# Designing a minibinder for a Ramlibacter XRE family transcriptional regulator

Target sequence: MEFNRSERKILRELADEVYEAEARQVLADLAASFAEWRKRKRPSSDLLADIHAFHQHDSRELWATYQGLDEAQVVARGVAFGFIPPKKVPREIAEKLNVEQWREIAQRRGSNV

Starting binder: SSKLSPKEREELRIFARLWRQFLKAIDSGNEEEAIEILEEIFENFDDEEFERLMRLFIKYYMQ

Structure prediction before any mutation:
């Protein structure tokens, strides 16, 4: 699959946007725990447990997901998982992406069957 | 790809040092030190900056 220089620039920008969207979702619960701790009282022991769990699981999973993907794969996965709307991907680029493969993966992960 | 500005790189370097020290304190069971480091992090960075820097740390510093 081949992309010219202009298309690669667009893919990098879209891939950054996909990462931002997924990372915000992964961090949402931890951010809420910090806010509770700062404003009133989530006990410090509970906050430290929340952070430890995040570090052991969520942050490693997020990192690992993106280590194995090039920018085109990131964008295709991002469309399939709903992190970026399909219309943001120019048609010429969209035709070269394997979004359907990632939709199949997304369906399996979203199903308990 | 959006590259980090010099300011973002410096902020990320400071954050990464503190975050790694924090994780080491947790791994050692030193809760008092861990909380002190968290307080230092939030003296340097507000909630929005913390969230952004955590996302950048995961992207660039986890290996």
């Amino acid at each position: 699959m081949e992309f010219n220089r202009s298309e690669r620039k667009i893919l990098r920008e879209l891939a950054d946007e996909v990462y931002e969207a997924e990372a915000r979702q992964v961090l949402a619960d931890l951010a809420a725990s910090f806010a509770e701790w700062r404003k009133r009282k989530r006990p410090s022991s509970d906050l430290l447990a929340d952070i430890h769990a995040f570090h052991q699981h969520d942050s490693r999973e997020l990192w690992a997901t993106y280590q194995g993907l090039d920018e085109a794969q990131v964008v295709a996965r991002g469309v399939a998982f709903g992190f970026i709307p399909p219309k943001k991907v120019p048609r010429e680029i969209a035709e070269k992406l394997n979004v359907e493969q990632w939709r199949e993966i997304a369906q399996r992960r979203g199903s308990n069957v | 790809s959006s590259k980090l500005s010099p300011k973002e790189r410096e902020e990320l370097r400071i954050f990464a040092r503190l975050w790694r020290q924090f994780l080491k304190a947790i791994d050692s069971g030193n809760e008092e030190e861990a909380i002190e480091i968290l307080e230092e992090i939030f003296e340097n960075f507000d909630d929005e900056e913390f969230e952004r820097l955590m996302r950048l740390f995961i992207k660039y510093y986890m290996q």

All structures and binding effects here are model predictions, and experiments might show something different.

## The third helix and the tail

Which binds more strongly, the starting binder (the first template) or its Lys59→Tyr/Met62→Pro variant? Lys59 touches target Tyr19 and forms a salt bridge with Asp16; Met62 lies against target Ser59, Arg60 and Trp63.

Prediction: The variant appears stronger and becomes the template. Tyr59 gives up the salt bridge but holds target Tyr19, while Pro62 touches only Trp63. Binder Gln63 gains a hydrogen bond to target Ser59, perhaps because proline stiffens the tail.

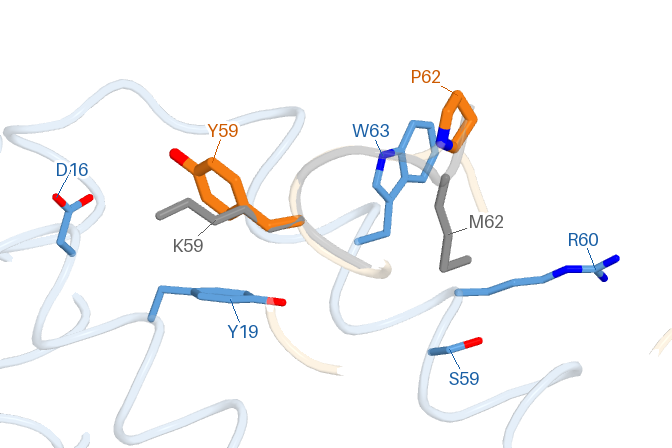
Lys59→Tyr/Met62→Pro (old side chains gray, new orange) beside target Asp16, Tyr19 and Trp63 (blue). Each close-up shows one of several predicted models, with close polar atoms joined by dashes; the discussion ignores those that don't recur across predictions.

Is Asp47→Glu/Tyr60→Phe a threat to binding? Asp47 pairs with target Arg38, and Tyr60 has no lasting contact.

Prediction: No, binding seems unchanged, so the template stays. Glu47 only grazes Arg38 and Phe60 remains unengaged, suggesting this salt bridge is dispensable.

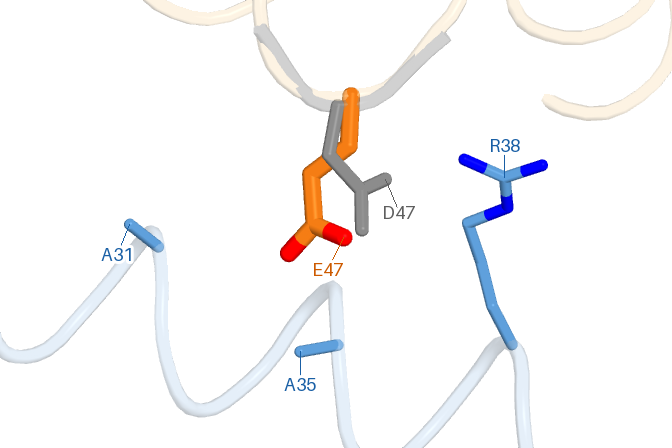
Asp47→Glu near target Ala31, Ala35 and Arg38.

## The hydrophobic face and its borders

Would binding be better or worse after Leu38→Met/Glu51→Gln? Leu38 rests on target Phe34 and Trp37, and Glu51 pairs with target Arg24.

Prediction: Worse, so both are dropped. Met38 additionally reaches target Leu47, but neutral Gln51 loses the salt bridge, and binder Ile35 loses some packing. Either substitution could be responsible.

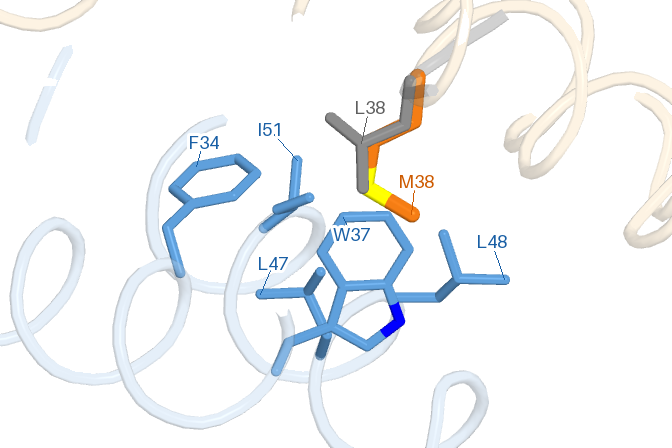
Leu38→Met beside target Phe34, Trp37 and Leu47.

How does Phe22→Trp/Asp27→Lys rank against the template? Phe22 meets target Leu48 and Ile51, while Asp27 brushes His52.

Prediction: The template binds far more strongly. Trp22 extends to target His52, and Lys27 finds no steady partner. The bulky indole may crowd neighbouring packing, though the charge reversal could also matter.

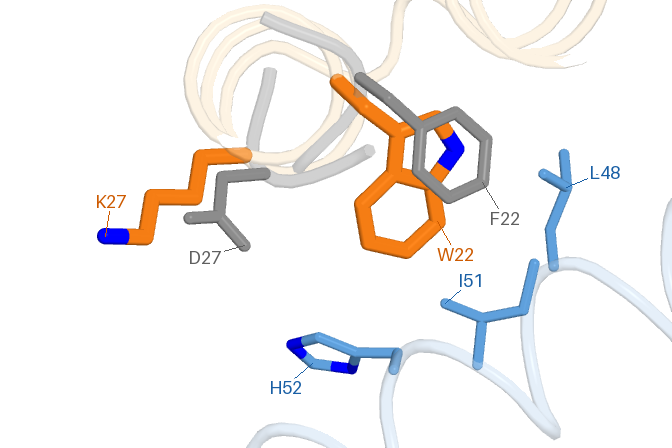
Phe22→Trp/Asp27→Lys near target Leu48, Ile51 and His52.

Should I worry about Arg55→Tyr/Gln63→Arg? Arg55 lies along target Ala23 and Arg24, pairs with Glu20 and makes a backbone hydrogen bond with Tyr19. Gln63 hydrogen-bonds to target Ser59 and Arg60.

Prediction: Yes, binding worsens sharply, and the variant cannot be placed reliably. Tyrosine cannot replace the salt bridge, and Arg63 might repel target Arg60, but both explanations are inferences.

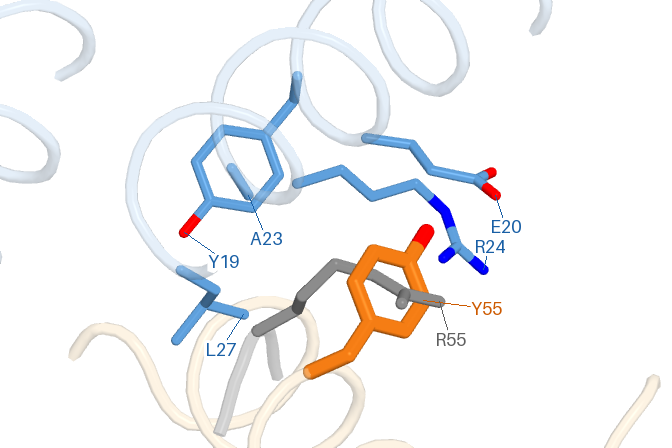
Arg55→Tyr near target Tyr19, Glu20, Ala23 and Arg24.

Does Phe22→Leu/Asp27→Ser help or hurt? The template still has Phe22 on target Leu48 and Ile51, and Asp27 just reaching His52.

Prediction: It helps, and the variant becomes the template. Leu22 touches only Ile51, Ser27 makes no steady contact, and binder Met54 gains target Phe54. A smaller residue at 22 may let the helices settle, though the contacts do not clearly explain the gain.

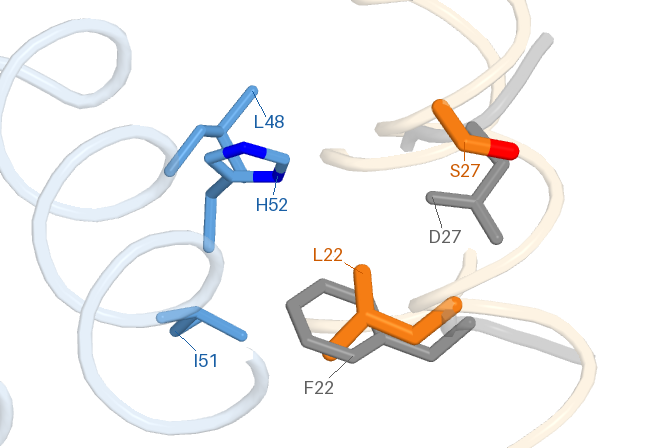
Phe22→Leu/Asp27→Ser near target Leu48, Ile51 and His52.

Which is stronger, the template or Asp47→Lys/Ile58→Lys? Asp47 pairs with target Arg38, and Ile58 nestles among target Phe54, Ser59, Leu62 and Trp63.

Prediction: The template, by a wide margin; no dependable binding arrangement emerges for the variant. Lys58 would bury a charge in a largely hydrophobic pocket, and Lys47 would face a like charge. Either could be costly.

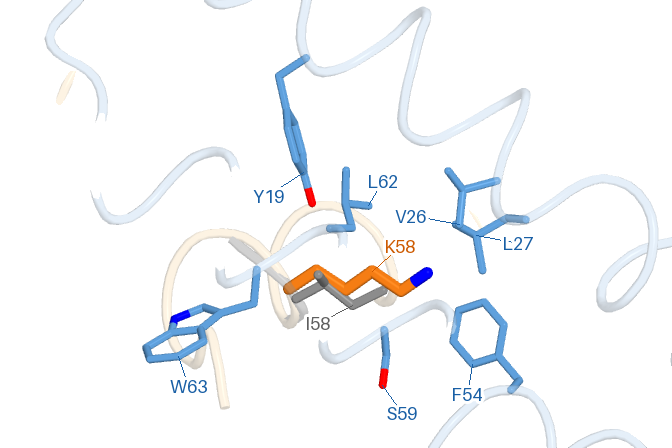
Ile58→Lys, laid onto the template's pose, among target Phe54, Leu62 and Trp63.

## The second helix and surrounding contacts

Might Glu31→Lys/Asp46→Asn wreck binding? Glu31 leans on target Leu48, while Asp46 has no regular partner.

Prediction: No, it seems to leave binding alone, and the template stays. Lys31 keeps the Leu48 contact and Asn46 skims target Arg38. Position 31 probably contributes through its carbon chain, whatever its charge.

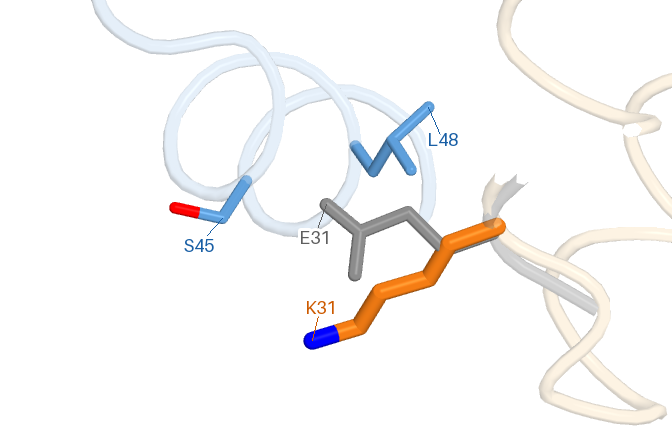
Glu31→Lys beside target Ser45 and Leu48.

Is binding better or worse with Leu38→Ile/Asp47→Glu? Leu38 now touches target Phe34, Trp37 and Leu47, and Asp47 pairs with Arg38.

Prediction: Better, making this the template. Ile38 keeps Phe34 and Trp37, while Glu47 both pairs with and lies against Arg38. Binder Ile35 regains target Trp37 and Leu48. Since Glu47 brought no gain earlier, isoleucine's shape may matter, although it is never tested alone.

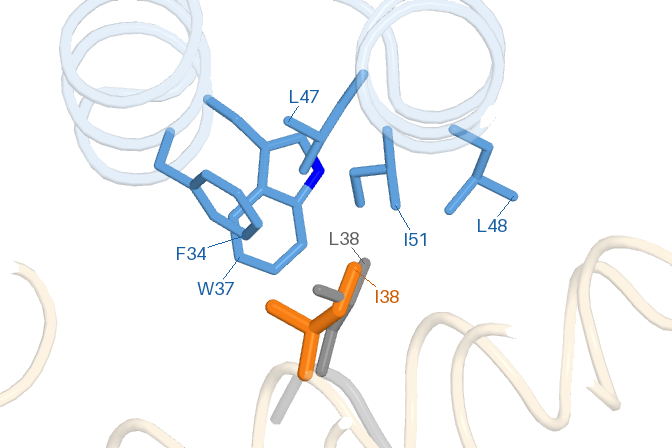
Leu38→Ile beside target Phe34, Trp37 and Leu47.

How does Ser1→Pro/Glu31→His compare with the template? Ser1 makes a backbone hydrogen bond with target Asp16, and Glu31 rests on Leu48.

Prediction: They look equivalent, so neither substitution is kept. Pro1 meets target Tyr19, binder Ser2 takes over bonding to Asp16, and His31 still covers Leu48. Both positions seem accommodating.

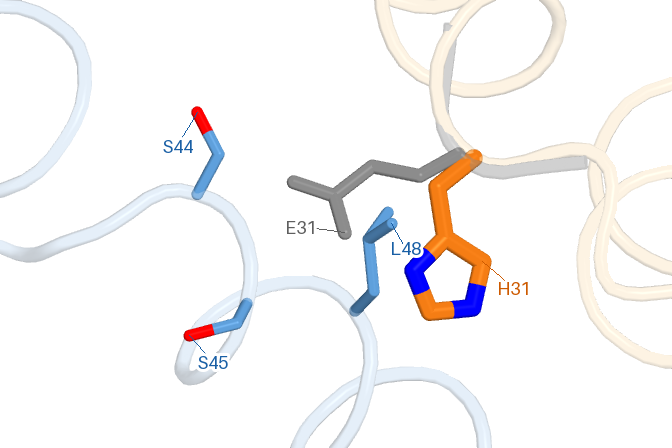
Glu31→His near target Ser44, Ser45 and Leu48.

Is Phe42→Leu/Met54→His cause for concern? Phe42 contacts target Phe34 and Arg38, and Met54 contacts Leu27.

Prediction: No, binding holds steady, and the template remains. Leu42 retains only Arg38, while His54 keeps Leu27. Apparently neither original side chain is essential.

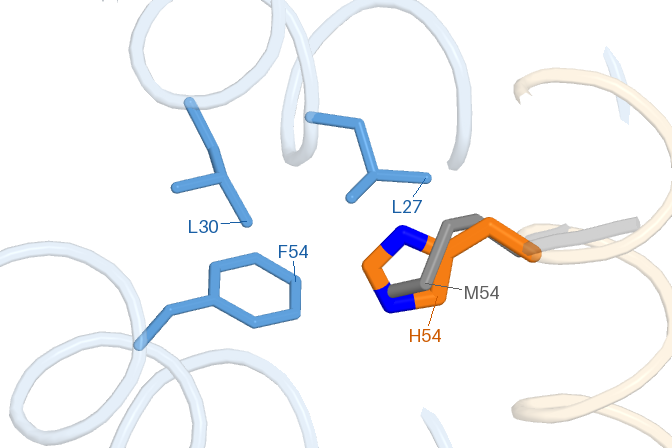
Met54→His near target Leu27, Leu30 and Phe54.

Would Ile35→Ala/Pro62→Met strengthen or weaken binding? Ile35 sits against target Trp37, Ser44 and Leu48, and Pro62 against Trp63.

Prediction: It weakens binding greatly and is discarded. Ala35 scarcely reaches Trp37, while Met62 recovers its original contacts. A gap left by alanine is a plausible cause, but losing proline may contribute.

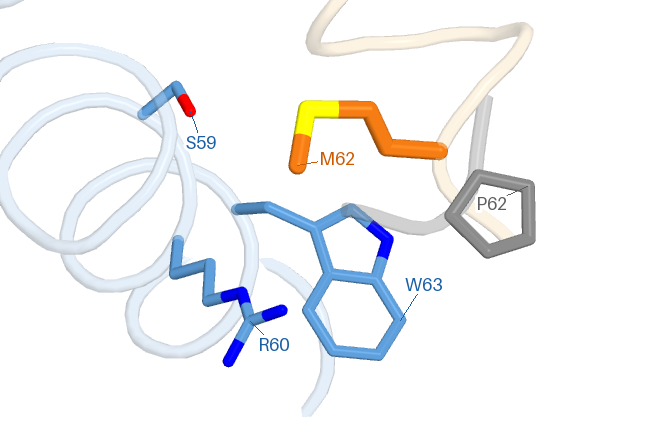
Pro62→Met beside target Ser59, Arg60 and Trp63.

Which ranks higher, Phe42→Asp/Glu47→Gln or the template? Phe42 touches target Phe34 and Arg38, and Glu47 supplies the salt bridge to Arg38.

Prediction: Neither, so the template stays. Asp42 takes over the salt bridge, and Gln47 hydrogen-bonds to target Arg38 and the Ala31 backbone. The arginine seems to accept an acidic partner from either position.

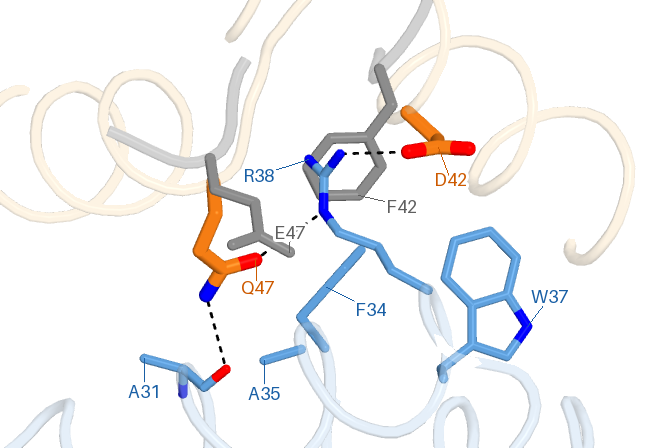
Phe42→Asp/Glu47→Gln around target Ala31, Trp37 and Arg38.

Could Ile38→Val/Pro62→Asn damage binding? Ile38 lies on target Phe34 and Trp37, and Pro62 on Trp63.

Prediction: Yes, binding declines, and both are dropped. Val38 keeps the same partners and Asn62 adds hydrogen bonds, but binder Arg55 and Ile58 each lose some packing. Valine may fill the space less well, or the tail may loosen.

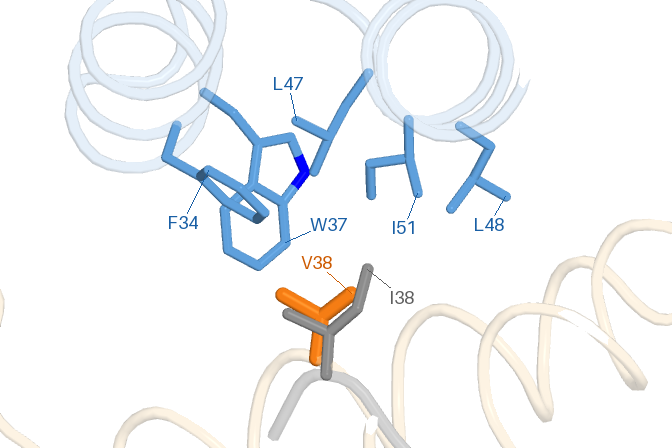
Ile38→Val beside target Phe34 and Trp37.

## The first helix and position 51

Does binding improve or suffer with Leu22→Tyr/Glu51→Met? In this template, Leu22 only brushes target Ile51, and Glu51 touches Ala31.

Prediction: It suffers, so the template stands. Tyr22 reaches target Leu48 and Ile51, and Met51 adds Leu27, yet binder Trp19, Ile26 and Ala34 lose contacts. A ring at 22 may again crowd its neighbours, or the missing acid at 51 may count.

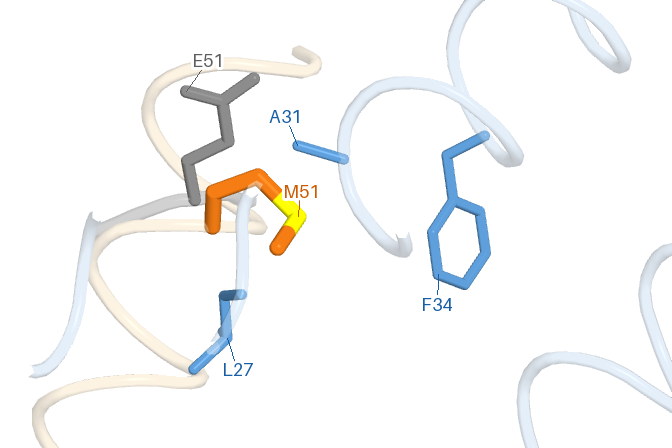
Glu51→Met near target Leu27, Ala31 and Phe34.

Does Leu23→Trp/Glu51→Asp outrank the template? Leu23 rests on target His55, and Glu51 on Ala31.

Prediction: No, they look alike, and the template is retained. Trp23 spreads across target His52, His55 and Gln56, while the shorter Asp51 hardly reaches Ala31. There seems to be room for bulk at 23, with no evident benefit.

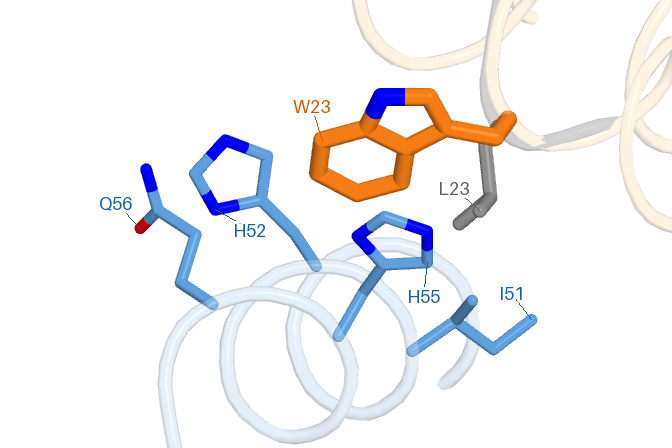
Leu23→Trp beside target His52, His55 and Gln56.

## What the target wants

The best design carries Phe22→Leu/Asp27→Ser/Leu38→Ile/Asp47→Glu/Lys59→Tyr/Met62→Pro. It has a confidently modelled interface and is predicted to bind far better than the start.

Final binder: SSKLSPKEREELRIFARLWRQLLKAISSGNEEEAIEIIEEIFENFDEEEFERLMRLFIYYYPQ

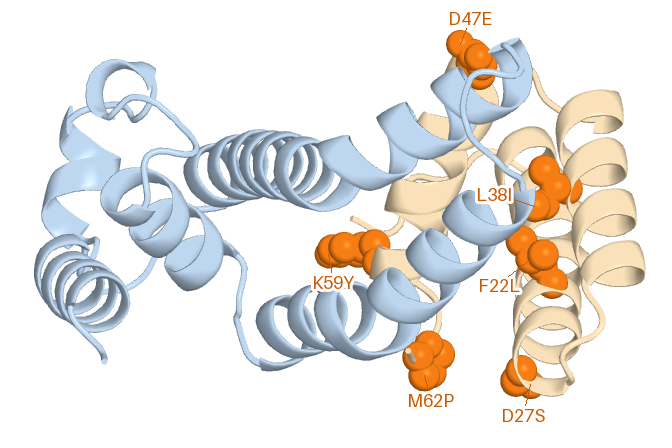
The final complex, with the target pale blue, the binder pale orange and the substituted side chains as orange spheres.

Because substitutions come in pairs, preferences at single positions remain inferences. The predictions favor a well-fitted hydrophobic face: binder Ile35 and Ile38 against target Trp37 and its neighbours, and Ile58 among target Phe54, Leu62 and Trp63. Binder Trp19 and Phe50, never varied, also lie on target Phe34. Position 22 does best with a modest aliphatic side chain.

Around that face, they favor binder Arg55 paired with target Glu20, an acid within reach of target Arg38, and an acid at binder position 51. At the far end, they favor Tyr59 on target Tyr19, with Pro62 and Gln63 beside target Trp63. Binder positions 1, 23, 31, 42 and 54 appear tolerant.

The predictions argue against large rings at binder positions 22 and 55, smaller side chains at 35 and 38, positive charge at 47, 58 or 63, and replacing Pro62. Extra contacts at one residue often bring no predicted gain, so the fit of the whole interface is the better guide.